# Shaping a nanobody against a Butyrivibrio acyl-CoA thioester hydrolase

A surface that mixes charges, hydrocarbon and exposed backbone poses a chemical problem: a binder must cover the nonpolar parts while compensating the polar groups it takes away from water. This site on a YbgC/YbaW family acyl-CoA thioester hydrolase from Butyrivibrio presented such a mixture.

Target sequence: MYNYERQVKYYETDKMGVVHHSNYIRWFEEARVEFMRDNDISYRHMEEEGIQIPVVSVSCKYKSPAKFDDDVIVKTWIKKFNGIIIELAYEVVDKNDGQIRVTGESSHCFVDDKTFKPINLKREREDLYNRFEKAAEE

Starting nanobody: EVQLVESGGGLVQAGGSLGLSCSASGLIFSGSSMGWYRQAPGKQREFVARINTGGRTAYADTVKGRFTISRDNAKNTVYLQMNSLKPEDTAVYYCSSNRQFGPLYWGQGTLVTVSS

Computed backbone of the complex, before any changes:
């Protein structure tokens, strides 16, 4: 699990000072990037290996609103990994009292960067497979 | 909000050349891997060329040495220069874009017809 801290920005809120629901998906992306870097899995490295990881689905469940100037923690972890598909989970909480703002999930498929056909990391990129498997155990 | 717009398609004689371009908006172009794919009638869409964020290129074997992919990050545009065209190159050509862990976007396509 990885904790990404950020502050809610004014431009992320509506006229009532409430975070627009679409910004939580953007926060998931920010947290995901930091999570991967923390596990020695960089987007540049994957591109050098000829791998792309397109999103299949993203979902959000809105529990309570975050507001302008709040400090939040976006928690990120691997829910499922089999070398063909990776599923990530997210939880956005208030930094001060831990109140849950949003939960979410995203699903992604590993593909060859030339053909965009599915690949099996375990068979074709074992070193990268092992890095993801280790990241999923933590 | 994301748009990929191909242009430059048309009718060309075998042995001729044609340049395609794809203008992108609503995305971070310099952080996106860009590609060209094609689909002939009754066939599956097939890979033609890709160029990654670092400028590295890859080509299908059927087009190597004849086609060149390039990108201009200042203009948010990816190009496909097609030389020594053959009737077998006749297809709708699609631009593609994606970032790691992001969605795969497709353009609407541009028709290239190569007559003998």
């Amino acid at each position: 699990m990885y904790n990404y801290e950020r502050q809610v920005k004014y431009y992320e809120t509506d006229k009532m000072g409430v975070v627009h629901h679409s910004n939580y998906i953007r926060w998931f992306e920010e947290a995901r990037v930091e999570f991967m870097r923390d596990n020695d899995i960089s987007y540049r490295h994957m591109e050098e290996e000829g791998i792309q990881i397109p999103v299949v689905s993203v979902s959000c469940k809105y529990k309570s609103p975050a507001k302008f100037d709040d400090d939040v923690i976006v928690k990120t972890w691997i829910k499922k990994f089999n070398g063909i598909i990776i599923e990530l989970a997210y939880e956005v909480v208030d930094k001060n009292d831990g109140q849950i703002r949003v939960t979410g999930e995203s699903s992604h498929c590993f593909v060859d960067d030339k053909t965009f056909k599915p690949i099996n990391l375990k068979r074709e990129r074992e070193d990268l497979y092992n890095r993801f498997e280790k990241a999923a155990e933590e | 909000e994301v748009q990929l717009v191909e242009s430059g398609g048309g009718l060309v004689q075998a042995g001729g050349s044609l340049g395609l371009s794809c203008s992108a908006s609503g995305l971070i172009f310099s952080g996106s891997s860009m590609g060209w794919y094609r689909q002939a009638p009754g066939k599956q869409r097939e890979f033609v060329a890709r160029i990654n964020t670092g400028g590295r290129t890859a080509y299908a074997d059927t087009v190597k040495g004849r086609f060149t992919i390039s990108r201009d990050n200042a203009k948010n545009t990816v190009y496909l220069q097609m030389n020594s065209l053959k009737p077998e190159d006749t297809a709708v050509y699609y631009c593609s874009s994606n970032r790691q862990f992001g969605p795969l976007y497709w353009g609407q396509g541009t028709l290239v017809t190569v007559s003998s």

All structures and effects on binding described here were computed, and none was measured. Each design was made from the parent, the highest-ranked sequence at that point. Residues are numbered sequentially along each chain, without an antibody numbering scheme.

## 1. R99K

The binder's R99, in CDR3, formed a salt bridge with target E29. With lysine in its place, the design ranked worse and was set aside. No reliable complex was predicted, so the cause is uncertain, but the bridge may need arginine's reach and broad guanidinium group as well as its charge.

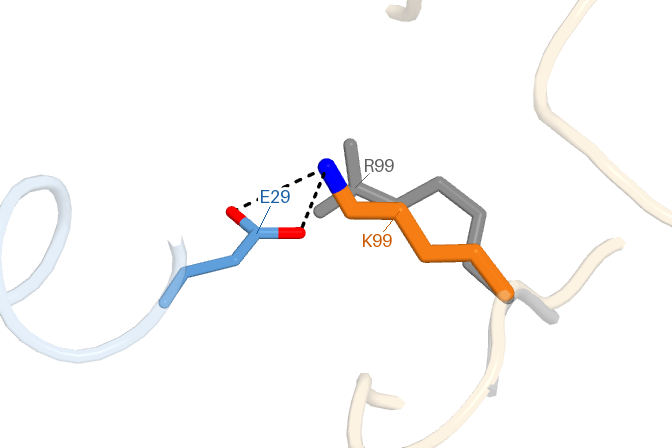
R99K beside target E29, with the old side chain in gray, the new one in orange and the target in blue. Only one of the repeated predictions is pictured each time, with dashes for its possible hydrogen bonds; the text goes by what most predictions agree on, which may be fewer bonds.

## 2. N98F

Phenylalanine replaced N98, a CDR3 residue that hydrogen-bonded to target Q52. Predicted binding was greatly improved, and this design became the parent.

The ring lay against target Q52, I53 and P54. Elsewhere, binder R50 exchanged a hydrogen bond to the backbone of target D113 for a salt bridge with that residue. Binder Y37 lost its bond to the backbone of target K114, and binder Q100 its packing against target Q52. Covering the loop with a broad nonpolar face probably outweighed the lost hydrogen bonds.

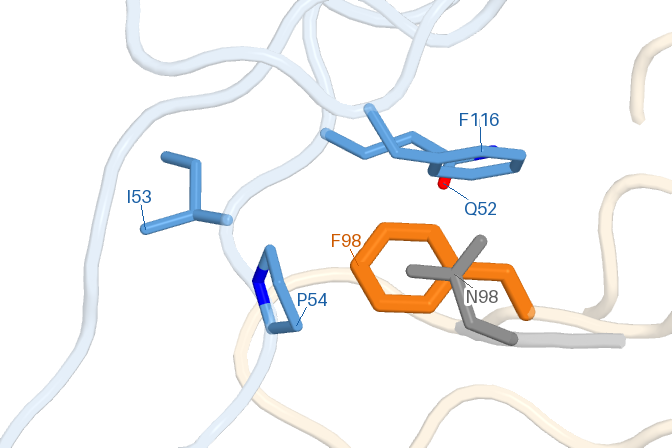
N98F with target Q52, I53, P54 and F116.

## 3. Q100F

In CDR3, Q100 rested against target Y43 and hydrogen-bonded to the backbone of target I51 and I53. Computed binding went down when it became phenylalanine, so glutamine stayed.

The ring reached target V33, I41, S42, Y43 and M46, and new polar contacts appeared elsewhere, but it could not reproduce the amide's hydrogen bonds. Binder F101 also lost its backbone bond to target I53 and its contact with Y43, while binder R56 lost its salt bridge to target E48. Wider packing apparently did not repay a looser hold on the target's backbone.

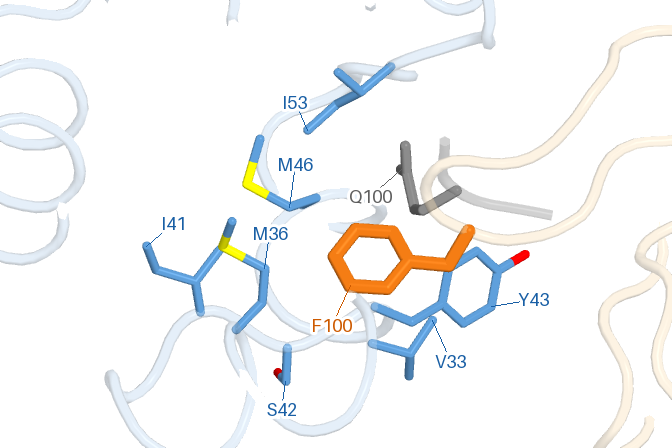
Q100F among target V33, M36, I41, S42, Y43, M46 and I53.

## 4. G102S

G102 of CDR3, joined to target V55 by a hydrogen bond between their backbones, was changed to serine. The design ranked far worse and was dropped. It yielded no dependable binding geometry to inspect. Glycine may permit a close approach or a backbone conformation that is costly for residues with side chains.

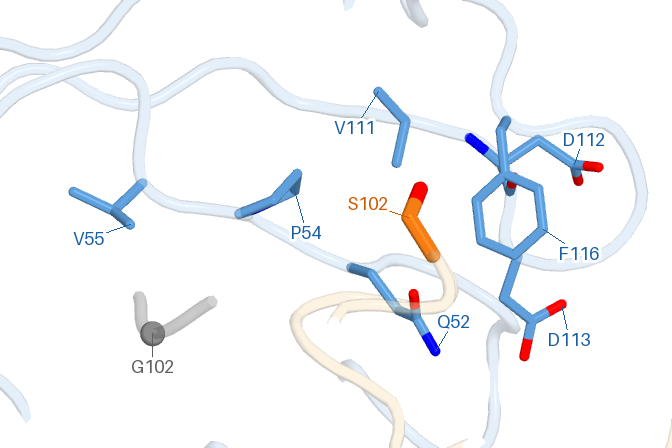
G102S laid onto the parent's pose, near target Q52, P54, V55, V111, D112, D113 and F116.

## 5. L104D

This substitution put aspartate in place of CDR3 residue L104, which leaned against target F116. Predicted binding was sharply reduced, and leucine was retained. The binder could not be placed with confidence, but a carboxylate would plausibly lose both the hydrophobic contact and some of its hydration beside an aromatic ring.

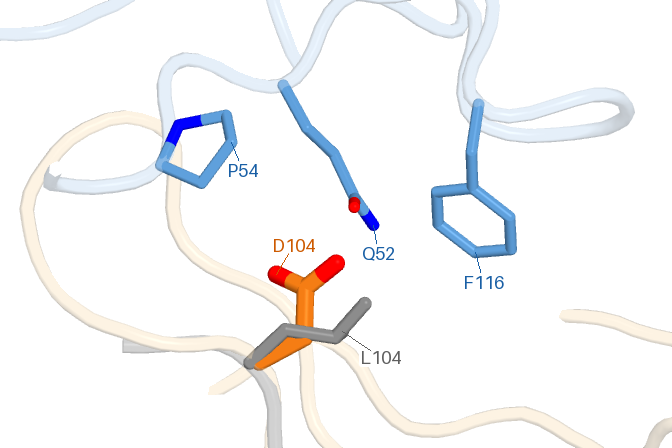
L104D superimposed on the parent's pose, with target Q52, P54 and F116.

## 6. P103F

P103 of CDR3 touched target V55 and was replaced by phenylalanine. The design was predicted to bind more tightly, and P103F joined N98F in the parent. The new ring touched the same valine and found no other partner, so the contacts alone do not explain the gain. A larger nonpolar surface or relief from proline's backbone constraint could have contributed.

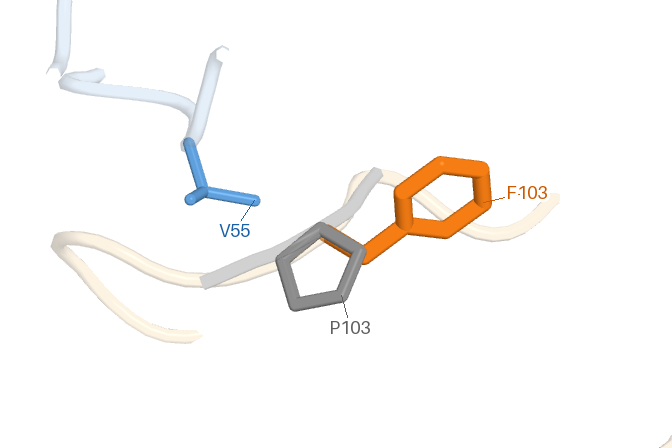
P103F beside target V55.

## 7. R99G

Glycine at binder position 99 removed the arginine side chain that paired with target E29. Computed binding went down steeply, and the parent stood. No trustworthy arrangement of the complex emerged. The penalty exceeded that seen for lysine on the starting sequence, perhaps because glycine gave up the charge altogether and also loosened the loop.

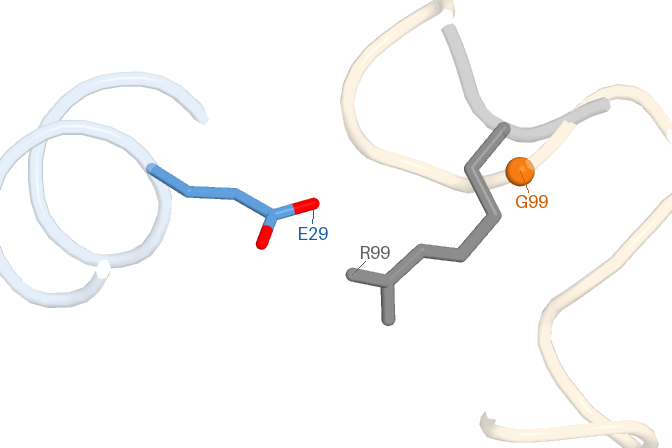
R99G laid onto the parent's pose, next to target E29.

## 8. N52T

In CDR2, N52 lay against target E47. Substituting threonine improved predicted binding, and the change was carried forward. T52 contacted both E47 and E48 of the target, and neighbouring binder T53 added packing against E47. The compact, branched side chain may have fitted this helical surface more closely.

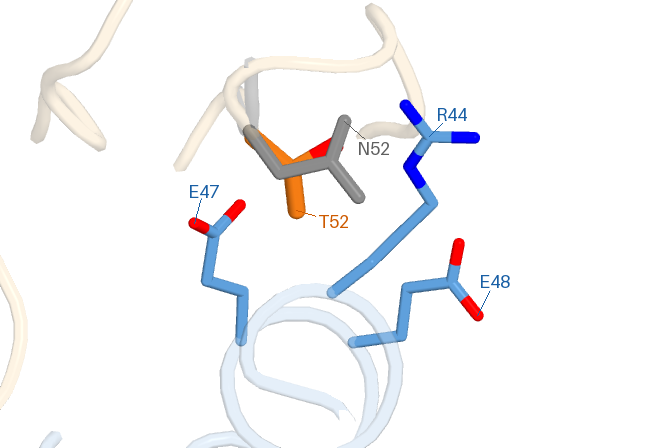
N52T with target R44, E47 and E48.

## 9. F103M

The binder's F103, in contact with target V55, was changed to methionine. Predicted binding was essentially unchanged, and the parent kept phenylalanine. Methionine only grazed V55, which suggests that neither an aromatic ring nor close packing was essential here.

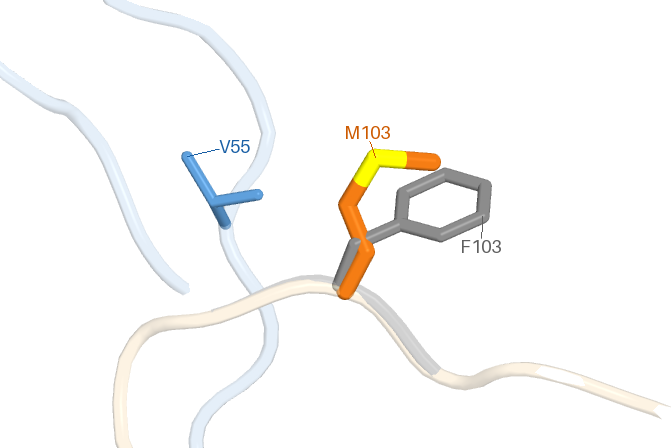
F103M beside target V55.

## 10. G102K

Lysine replaced binder G102, the backbone partner of target V55. The design was predicted to bind more weakly and was not kept.

K102 preserved the backbone hydrogen bond and added both packing and a salt bridge with target E29, so its contacts do not account for the loss. As with serine, giving up glycine may have strained the loop, with the new charge pair perhaps softening the penalty.

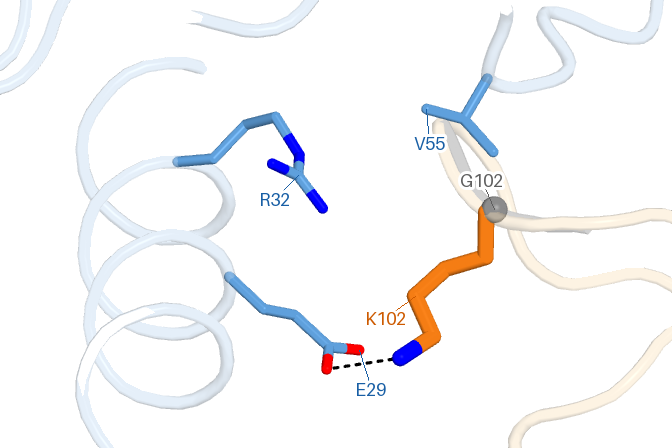
G102K with target E29, R32 and V55.

## 11. F103H

Histidine was substituted for binder F103, whose ring met target V55. The design ranked about level with the parent, which remained in place. Histidine made only marginal contact with the valine. Since three dissimilar side chains fared alike, the earlier gain at this position may have come mainly from removing proline.

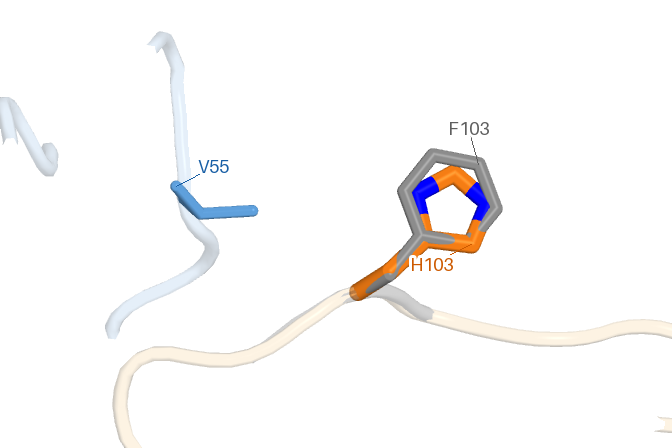
F103H next to target V55.

## 12. F98Y

Binder F98 covered target Q52, I53 and P54, and changing it to tyrosine added a hydroxyl to the ring. Predicted binding was reduced, so phenylalanine stayed.

Y98 kept the packing and hydrogen-bonded to the backbone of target I53. However, binder S33 lost its contact with target E47, and binder R50 lost its bond to that residue's backbone and sat near the like charge of target K114. Accommodating the hydroxyl may have shifted the binder at a cost greater than the new bond's worth.

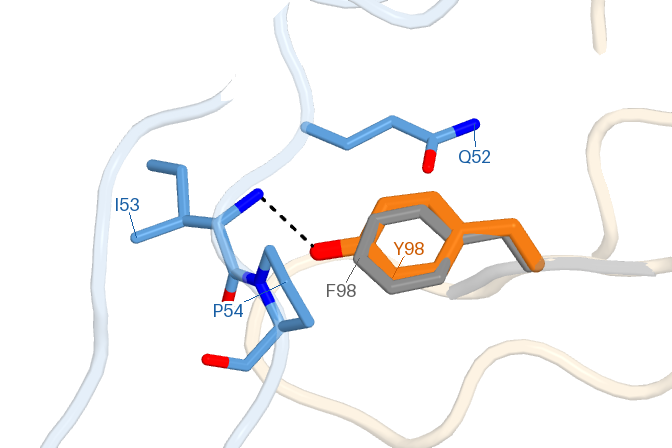
F98Y with target Q52, I53 and P54.

## 13. F101N

F101 of CDR3 sat in a pocket formed by target R32, M36, Y43, I53, L88, H108 and F132, its backbone hydrogen-bonded to I53 and H108. With asparagine there, the design ranked far worse and was discarded. Its placement on the target was unresolved, but a small polar amide would probably leave much of this largely nonpolar pocket empty.

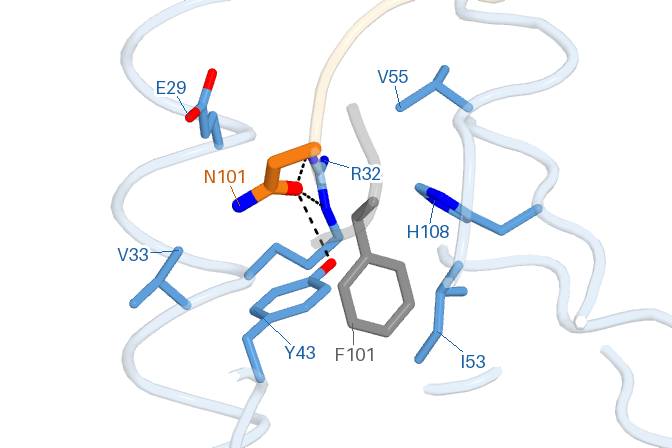
F101N among target E29, R32, V33, Y43, I53, V55 and H108.

## 14. F101E

Glutamate was tried in place of the same pocket-filling binder residue, F101. Computed binding fell greatly, and the parent was kept.

E101 formed a salt bridge with target R32, hydrogen-bonded to Y43 and touched Y43 and V55, but it also approached the negative charge of target E29. The contacts with target M36, L88 and F132 and the backbone bonds to I53 and H108 were gone, and binder Y37 changed partners. The new polar interactions seemed unable to make up for a buried ring.

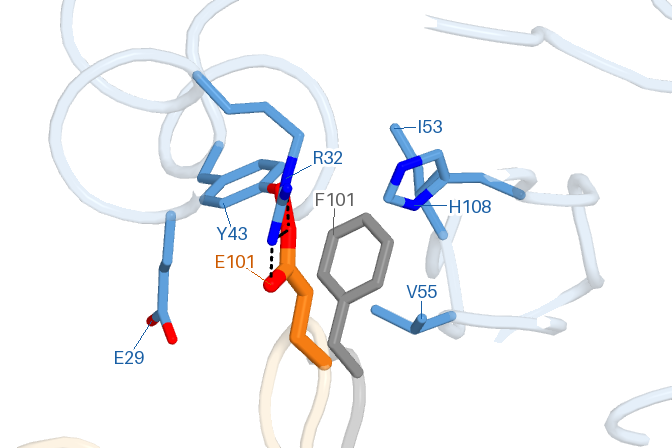
F101E with the parent laid onto the new pose, showing target E29, R32, Y43, I53, V55 and H108.

## 15. F101P

Proline replaced binder F101, which both occupied the pocket and paired with the backbone of target I53. The design was predicted to bind far more weakly and was rejected. No convincing complex was obtained. Proline lacks both the aromatic bulk and the backbone NH of phenylalanine, and either loss could have mattered.

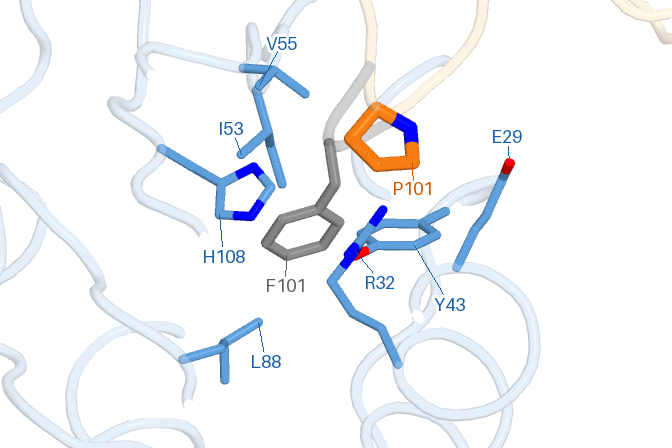
F101P among target E29, R32, Y43, I53, V55, L88 and H108.

## The resulting nanobody

The best design combined N52T, N98F and P103F. It ranked far better than the starting nanobody, and its interface was predicted with confidence.

Final sequence: EVQLVESGGGLVQAGGSLGLSCSASGLIFSGSSMGWYRQAPGKQREFVARITTGGRTAYADTVKGRFTISRDNAKNTVYLQMNSLKPEDTAVYYCSSFRQFGFLYWGQGTLVTVSS

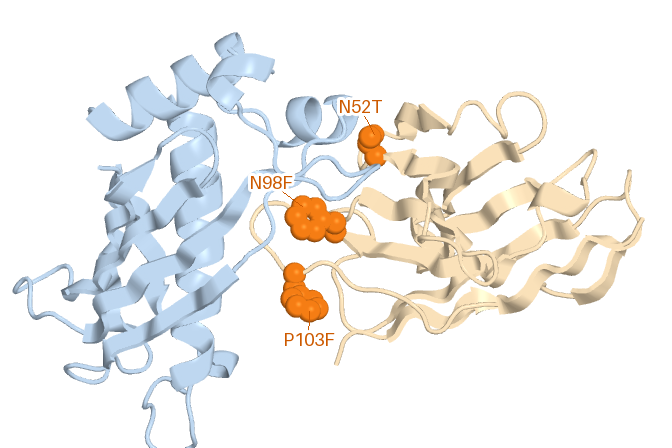
The whole final complex, with the target in pale blue, the binder in pale orange and the side chains changed by N52T, N98F and P103F as orange spheres.

## What this target wants from a binder

The predictions favored an interface carried by CDR3, with binder F101 filling the pocket, F98 covering target Q52 through P54, and binder L104 meeting target F116. Between these nonpolar contacts they favored specific polar ones: arginine at binder position 99 for target E29, glutamine at 100 for the target's I51 and I53 backbone, and glycine at 102 alongside target V55. Binder position 103 accepted phenylalanine, methionine or histidine about equally. In CDR2, threonine at 52 was preferred to asparagine against target E47 and E48.

The predictions disfavored asparagine, glutamate or proline at 101, aspartate at 104, serine or lysine at 102, phenylalanine at 100 and proline at 103. Even the conservative R99K and F98Y ranked worse. An added salt bridge or hydrogen bond did not ensure better computed binding, particularly when existing contacts were lost with it.